# Side-chain replacements in a nanobody designed against a DNA repair methyltransferase

An aspartate on a helix, flanked by a tyrosine and a valine, marked the site on the target, the methylated-DNA--[protein]-cysteine S-methyltransferase of Nitrososphaerota. Beside it ran a loop rich in asparagine, proline and isoleucine. All structures were predictions, and every binding outcome was computed from their interfaces rather than measured.

Target sequence: MKYLYLIFYHMKRQLKASDVYDILVRIPEGKVTTYGDIAKALGHPRASRAVGRILNSNPNPIIVPCHRVVMSNGSIGGYAFGKARKKGLLKKEGLRFMGDNMLHDFAGCRANLVKLS

Starting nanobody sequence: QVQLQESGGGLVQPGGSLRLSCAASGFTFSSYNMYWVRQAPEKGLEWVSTIKYDGSQTYYKESVKGRFTVSRDNAKNTLYLQMNSLKPEDAAQYYCATFVKNPGGTWTAYRGQGTQVTVSS

The two are predicted to dock like this:
């Protein structure tokens, strides 16, 4: 418990919101990423929850394409302006869905953050 | 109050050059990373370039590498984008953007009004 608290606390202090935004602005239209992929790309592979908190605490989707961040299972997950708007934005960008809020061809639309880093 | 004002857009021939400027005020410019993004008609915002707060690192969209150069002058609170070898696909409204930390610890995204780049046929 003490070591888990120290790891979580340390990850929060090292992971900067500006670094998350740097990656996000680079995600292209028609592609998505995950909270875990962002965390891994920033050198914090276990910090996906901290990435989620950063995105939830600053919901400005006009410039930051937060709608392009989805769950690792291909579900679109939550969005500051609701799942329906998130799905609509992704559809406009050419993404397709199978069933409720599950991306069709998730592997094919997943951005390669190594190239963007 | 945060303000970003782009300028320097215009009409150029394919292969031509333009230099965009972004005048910033209302925040400590030298503390924040800056971004160039663009939007063509009926398309979403597309990232073009990033420059770190101190100018130490720059990043580019693959299709503009070698043609575009981002820079900043922290003494003048100004961001620049030098665009060379312009192509028709570069035609867009160009915006500078940033994320500024609010007093309460949250962040707000800002962008300016944009400046139009048109590559003639």
């Amino acid at each position: 418990m003490k070591y888990l608290y120290l790891i979580f606390y340390h990850m929060k202090r090292q992971l900067k919101a500006s670094d998350v935004y740097d990656i996000l602005v680079r995600i292209p239209e028609g592609k998505v990423t995950t909270y875990g992929d962002i965390a891994k790309a920033l050198g914090h592979p276990r910090a996906s929850r901290a990435v989620g908190r950063i995105l939830n605490s600053n919901p400005n989707p006009i410039i930051v394409p937060c709608h392009r961040v989805v769950m690792s299972n291909g579900s679109i997950g939550g969005y500051a302006f609701g799942k329906a708007r998130k799905k609509g934005l992704l559809k406009k960008e050419g993404l397709r869905f199978m069933g409720d809020n599950m991306l069709h061809d998730f592997a094919g639309c997943r951005a390669n953050l190594v190239k963007l880093s | 109050q945060v303000q970003l004002q782009e300028s320097g857009g215009g009409l150029v021939q394919p292969g031509g050059s333009l230099r965009l400027s972004c005048a910033a005020s209302g925040f400590t410019f030298s503390s924040y990373n800056m971004y160039w993004v663009r939007q063509a008609p009926e398309k979403g915002l597309e990232w073009v370039s990033t420059i770190k707060y101190d100018g130490s690192q720059t990043y580019y969209k693959e299709s503009v590498k070698g043609r575009f150069t981002v820079s900043r002058d922290n003494a003048k609170n100004t961001l620049y984008l030098q665009m060379n070898s312009l192509k028709p696909e570069d035609a867009a409204q160009y915006y500078c953007a940033t994320f500024v930390k609010n007093p309460g610890g949250t962040w707000t995204a800002y962008r300016g009004q944009g400046t139009q780049v048109t590559v003639s046929s």

Numbering ran sequentially along each chain, without an antibody scheme. Initially, binder N33 and Y35 hydrogen-bonded to that aspartate, D22, while binder K52 formed salt bridges with target D19 and D22. Binder F99 lay against target Y21, V25, I63 and V64, and binder L45, A97, A109 and R111 also met target I63.

## A to E at position 109

Replacing A with E at position 109, in CDR3, sharply decreased predicted affinity. The alanine had rested on target N60 and I63, with a backbone hydrogen bond to N60. The candidate could not be placed reliably, and the starting design remained the incumbent.

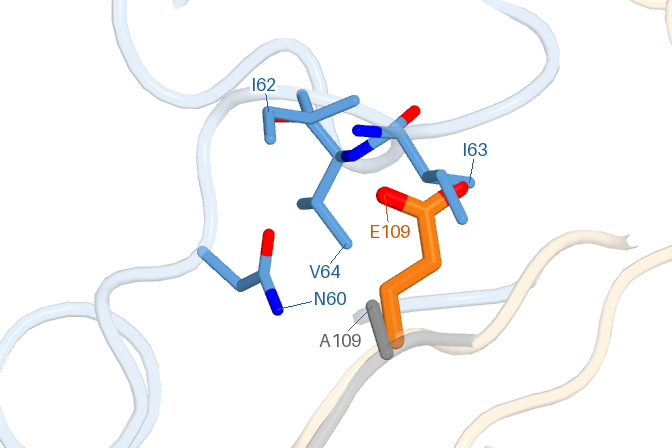
A to E at position 109, overlaid on the earlier pose, with the old side chain gray, the new one orange and target N60, I62, I63 and V64 blue. These views use one predicted model apiece and draw its polar contacts as dashes; only those that persist from model to model count as bonds in the text.

## T to S at position 50

The modelled interaction got stronger with T to S at position 50, in CDR2, and this candidate became the incumbent. Threonine had only grazed target D22 and V25, and serine made no lasting contact. Binder A97, A109 and R111 also lost their packing against target I63, so the contacts did not explain the gain.

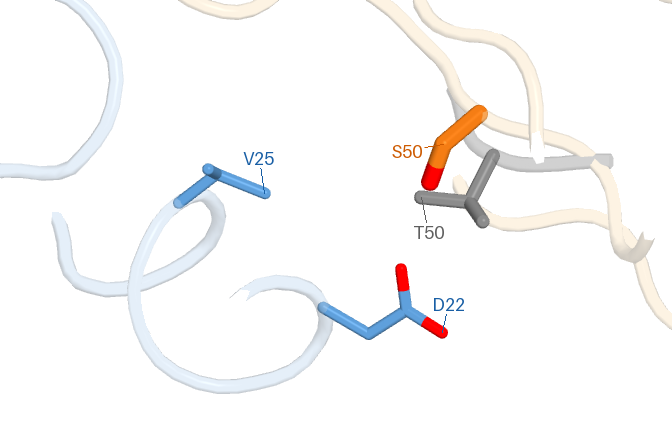
T to S at position 50, beside target D22 and V25.

## N to D at position 33 and T to K at position 108

Computed binding went down when N to D at position 33 (CDR1) accompanied T to K at position 108 (CDR3). A hydrogen bond to target D22 gave way to a nearby negative charge, and binder K52 lost its salt bridge to D22. The new lysine merely brushed target P59. Repulsion was a plausible cause, although neither replacement was isolated.

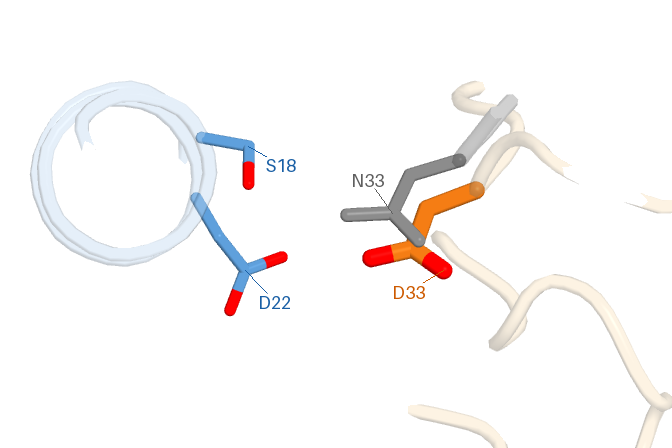
N to D at position 33, near target S18 and D22.

## S to T at position 50 and T to S at position 108

Together, S to T at position 50 and T to S at position 108 were predicted to impair binding. Neither position held a persistent target contact before or after. The result agreed with the earlier preference for serine at 50, which was retained, but the contacts offered no reason.

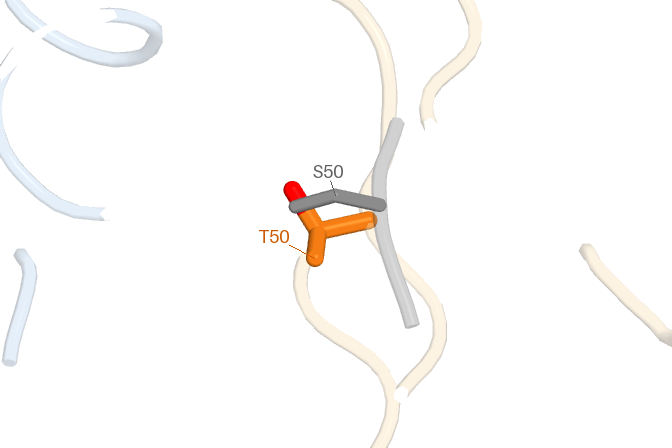
S to T at position 50, with no target residue close enough to draw.

## A to E at position 109, alongside S50

On the incumbent carrying S50, A to E at position 109 made the modelled interaction much weaker. Alanine had still leaned on target N60, whereas the candidate had no dependable pose from which to read contacts.

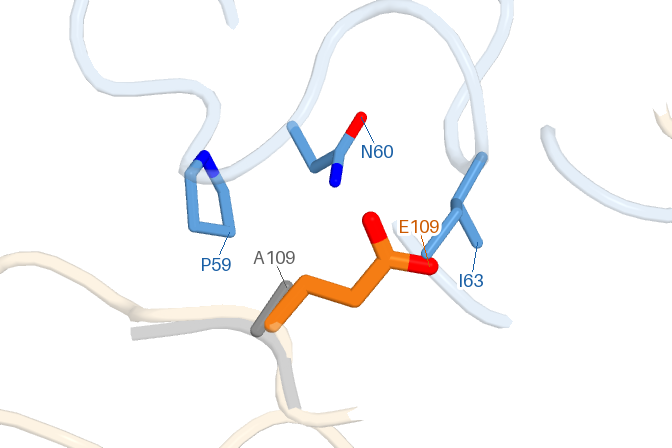
A to E at position 109, overlaid on the earlier pose near target P59, N60 and I63.

## Y to P at position 59 and F to Y at position 99

Combining Y to P at position 59 (CDR2) with F to Y at position 99 (CDR3) was expected to reduce affinity. Proline kept contact with target R26 but not S117. The new tyrosine retained target Y21, I63 and V64 but lost V25, while binder A97 regained target I63. Either a hydroxyl in nonpolar surroundings or a proline-constrained backbone could have been responsible.

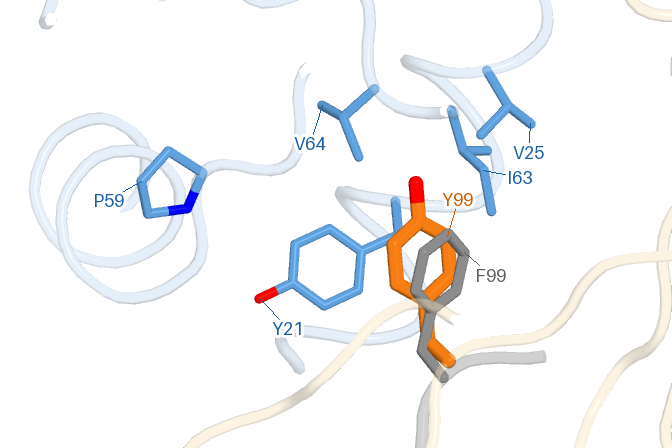
F to Y at position 99, among target Y21, V25, P59, I63 and V64.

## F to R at position 99

Predicted affinity fell steeply with F to R at position 99. Phenylalanine had bridged the target's helix and loop through Y21, V25, I63 and V64. The candidate found no convincing placement, probably because this hydrophobic patch poorly accommodated a charge.

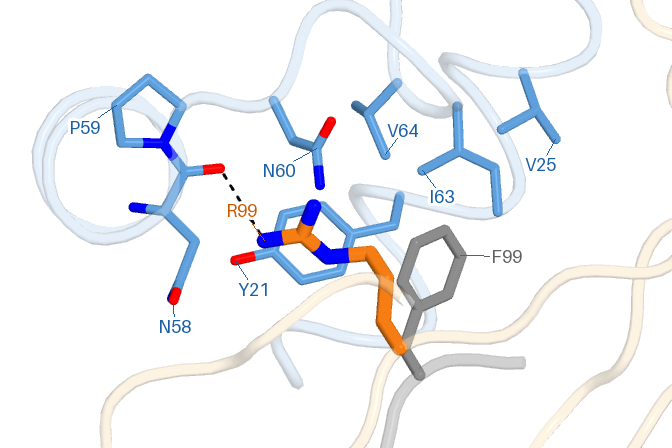
F to R at position 99, with target residues including Y21, V25, I63 and V64.

## Y to L at position 35 and W to S at position 107

With Y to L at position 35 (CDR1) and W to S at position 107 (CDR3), the modelled interaction got weaker. Leucine still met target V25 but lost the hydrogen bond and packing with D22. Tryptophan had covered target A17, S18 and Y21, whereas serine scarcely reached Y21 and P59. Either lost aromatic side chain may have mattered.

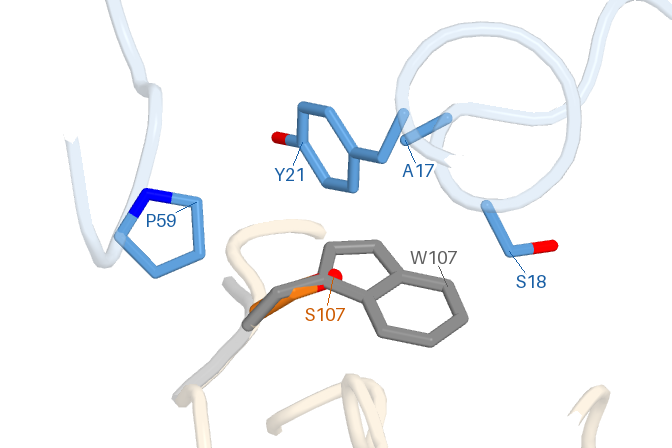
W to S at position 107, near target A17, S18, Y21 and P59.

## Y to H at position 35

Alone, Y to H at position 35 lowered computed binding. Histidine preserved the hydrogen bond to target D22 and the packing against D22 and V25, but binder K52 lost its salt bridge to D22. The cost may therefore have arisen in the surrounding polar network.

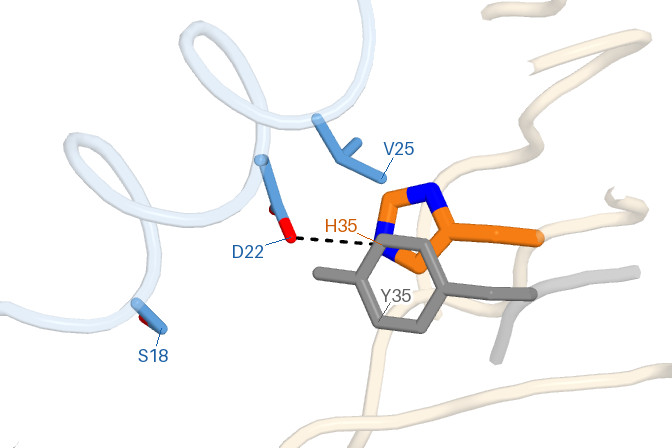
Y to H at position 35, beside target S18, D22 and V25.

## K to R at position 52 and Y to R at position 59

Predicted affinity was essentially unchanged by K to R at position 52 with Y to R at position 59, so the incumbent stayed. Position 52 lost its salt bridges to target D19 and D22. Binder R59 paired with D22 instead, while lying against the like-charged target R26. Binder N33 lost its hydrogen bond, and binder R111 regained target I63. Gains and losses apparently cancelled.

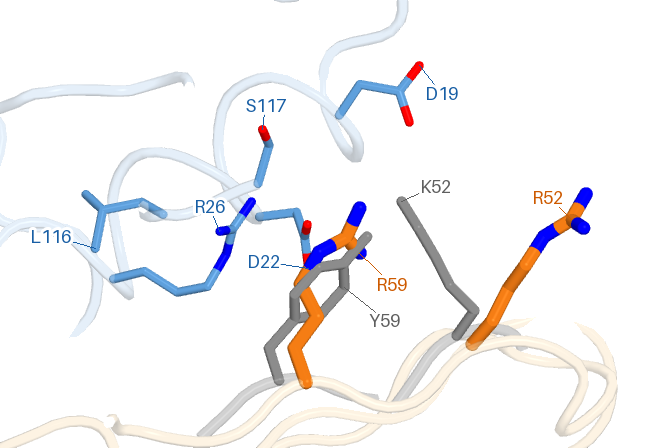
K to R at position 52 and Y to R at position 59, with target D19, D22, R26, L116 and S117.

## F to L at position 99

Computed binding held roughly level after F to L at position 99, and the incumbent was kept. Leucine touched target Y21 and V64 but no longer V25 or I63, suggesting that a smaller hydrophobic group could suffice.

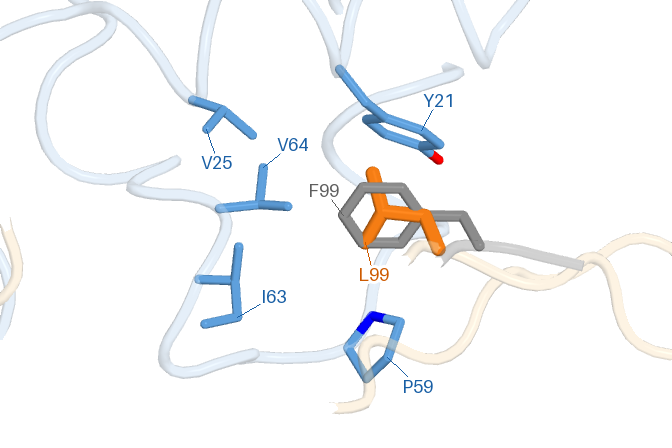
F to L at position 99, among target Y21, V25, P59, I63 and V64.

## F to W at position 99

The replacement of F with W at position 99 was predicted to impair binding severely. No trustworthy pose emerged. Since leucine was tolerated, the larger indole probably exceeded the space that phenylalanine occupied between the target's helix and loop.

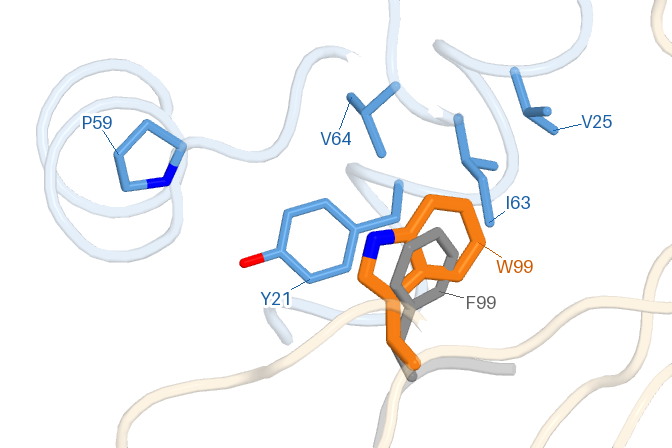
F to W at position 99, with target Y21, V25, P59, I63 and V64.

## Y to D at position 35 and F to A at position 99

Pairing Y to D at position 35 with F to A at position 99 was expected to reduce affinity greatly, and the candidate's placement was uncertain. Aspartate may have repelled target D22, the tyrosine's former partner, while alanine may have left the hydrophobic patch uncovered. Their effects could not be separated.

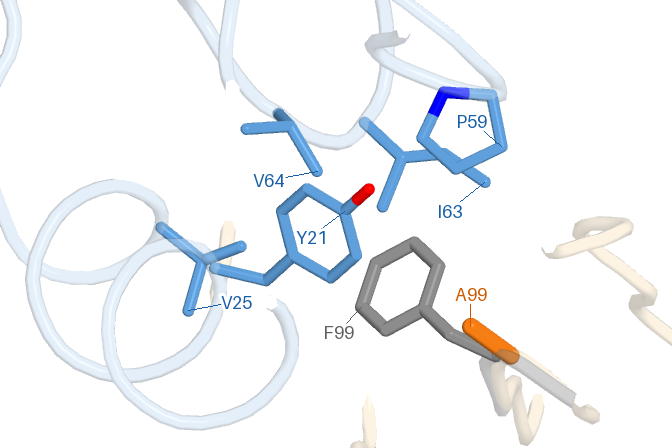
F to A at position 99, overlaid on the earlier pose near target Y21, V25, P59, I63 and V64.

## Y to E at position 53 and A to E at position 109

Predicted affinity increased greatly with Y to E at position 53 (CDR2) and A to E at position 109, giving a new incumbent. Where alanine had met only target N60, binder E109 hydrogen-bonded to target N58 and the backbone of I62 and I63, and nestled against N58, P61, I62 and V64. Backbone NH groups are natural partners for a carboxylate.

Binder Y35 and V37 gained packing against target I63. Binder W107 gained a backbone-to-backbone hydrogen bond with target S57 but left S18, and binder N33 lost its bond to target D22.

Position 53 had no steady contact with either residue, yet E109 without E53 had twice sharply lowered computed binding. Its fit thus seemed to depend on E53, for reasons the contacts did not reveal. E53 was never tried alone.

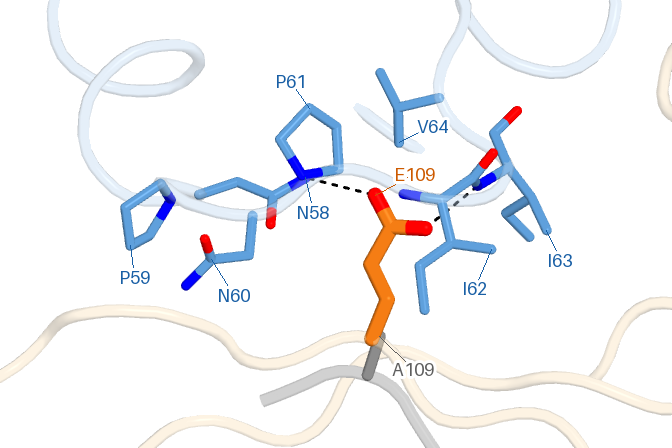
A to E at position 109, against the target loop from N58 to V64.

## E to D at position 53 and E to Q at position 109

The modelled interaction became far weaker with E to D at position 53 and E to Q at position 109. Glutamine hydrogen-bonded to the backbone of target N60, I62 and I63, but lost N58 and packed only against P61. Binder W107 exchanged its bond to target S57 for contact with S18. The lost charge may have mattered, but D53, though without steady contact, could not be excluded.

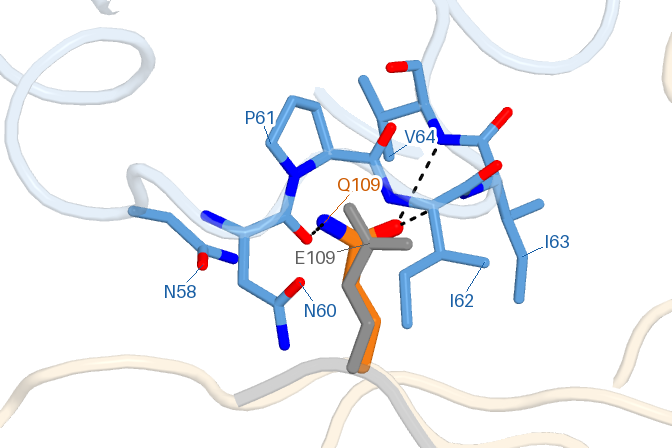
E to Q at position 109, with target N58 and N60 through V64.

## N to L at position 33

Computed binding declined after N to L at position 33. Asparagine had lightly touched target S18 and D22, whereas the candidate adopted a different pose, with leucine skimming target M98 and H104. A neutral polar residue here may have helped favor the incumbent's orientation.

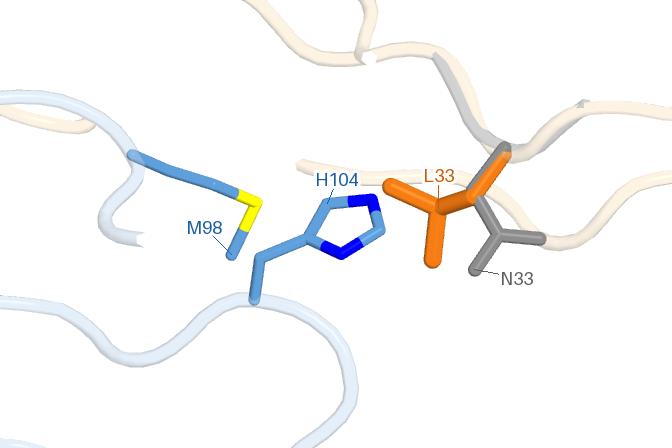
N to L at position 33, with the old binder overlaid on the new pose near target M98 and H104.

## Y to R at position 35

Changing Y to R at position 35 was predicted to impair binding substantially. Tyrosine had hydrogen-bonded to target D22 and packed against D22, V25 and I63; arginine hardly reached D22 and V25 in a shifted pose. Binder N33, E53 and W107 gained contacts with target D19, K16 and S18, respectively, but binder V37, W107 and E109 lost their packing or bonds with target I63, S57 and N58. Opposite charge was apparently no substitute for the tyrosine's fit.

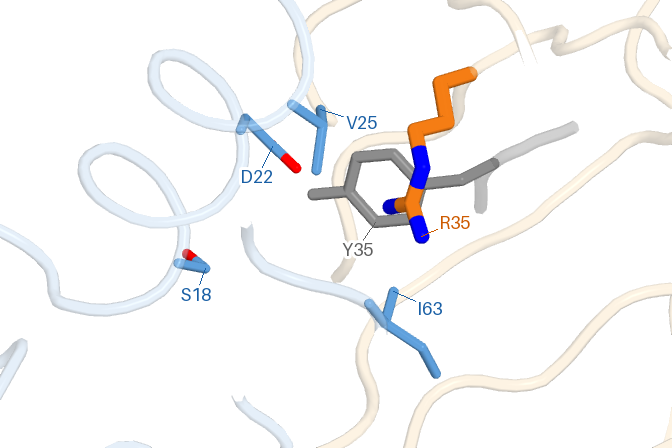
Y to R at position 35, near target S18, D22, V25 and I63.

## The final design and what the predictions favored

The best design carried T to S at position 50, Y to E at position 53 and A to E at position 109. Its interface was confidently modelled, and its predicted affinity far exceeded that of the start.

Final nanobody sequence: QVQLQESGGGLVQPGGSLRLSCAASGFTFSSYNMYWVRQAPEKGLEWVSSIKEDGSQTYYKESVKGRFTVSRDNAKNTLYLQMNSLKPEDAAQYYCATFVKNPGGTWTEYRGQGTQVTVSS

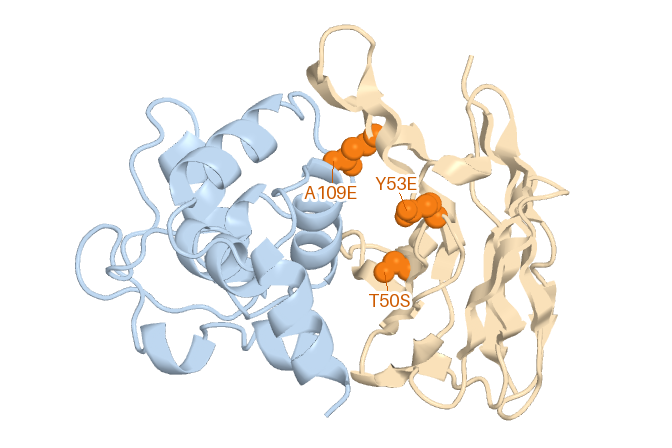
The final complex, with the target pale blue, the binder pale orange and side chains differing from the start as orange spheres.

Along the target helix, the predictions favored binder Y35 hydrogen-bonding to D22, a neutral polar residue at 33, and a nearby positive charge, supplied by binder K52 against target D19. Binder W47, Y59 and W107 added aromatic packing. The hydrophobic patch of target Y21, V25, I63 and V64 suited phenylalanine or leucine at 99. At the target loop, binder V37, L45 and A97 covered the isoleucines, and glutamate at 109 was favored only together with E53. Serine was preferred at 50 despite lacking steady contact.

The predictions argued against arginine or tryptophan at 99, histidine or arginine at 35, and leucine at 33. On the less direct evidence of paired replacements, they also disfavored acidic residues facing target D22 and small side chains at 99 or 107.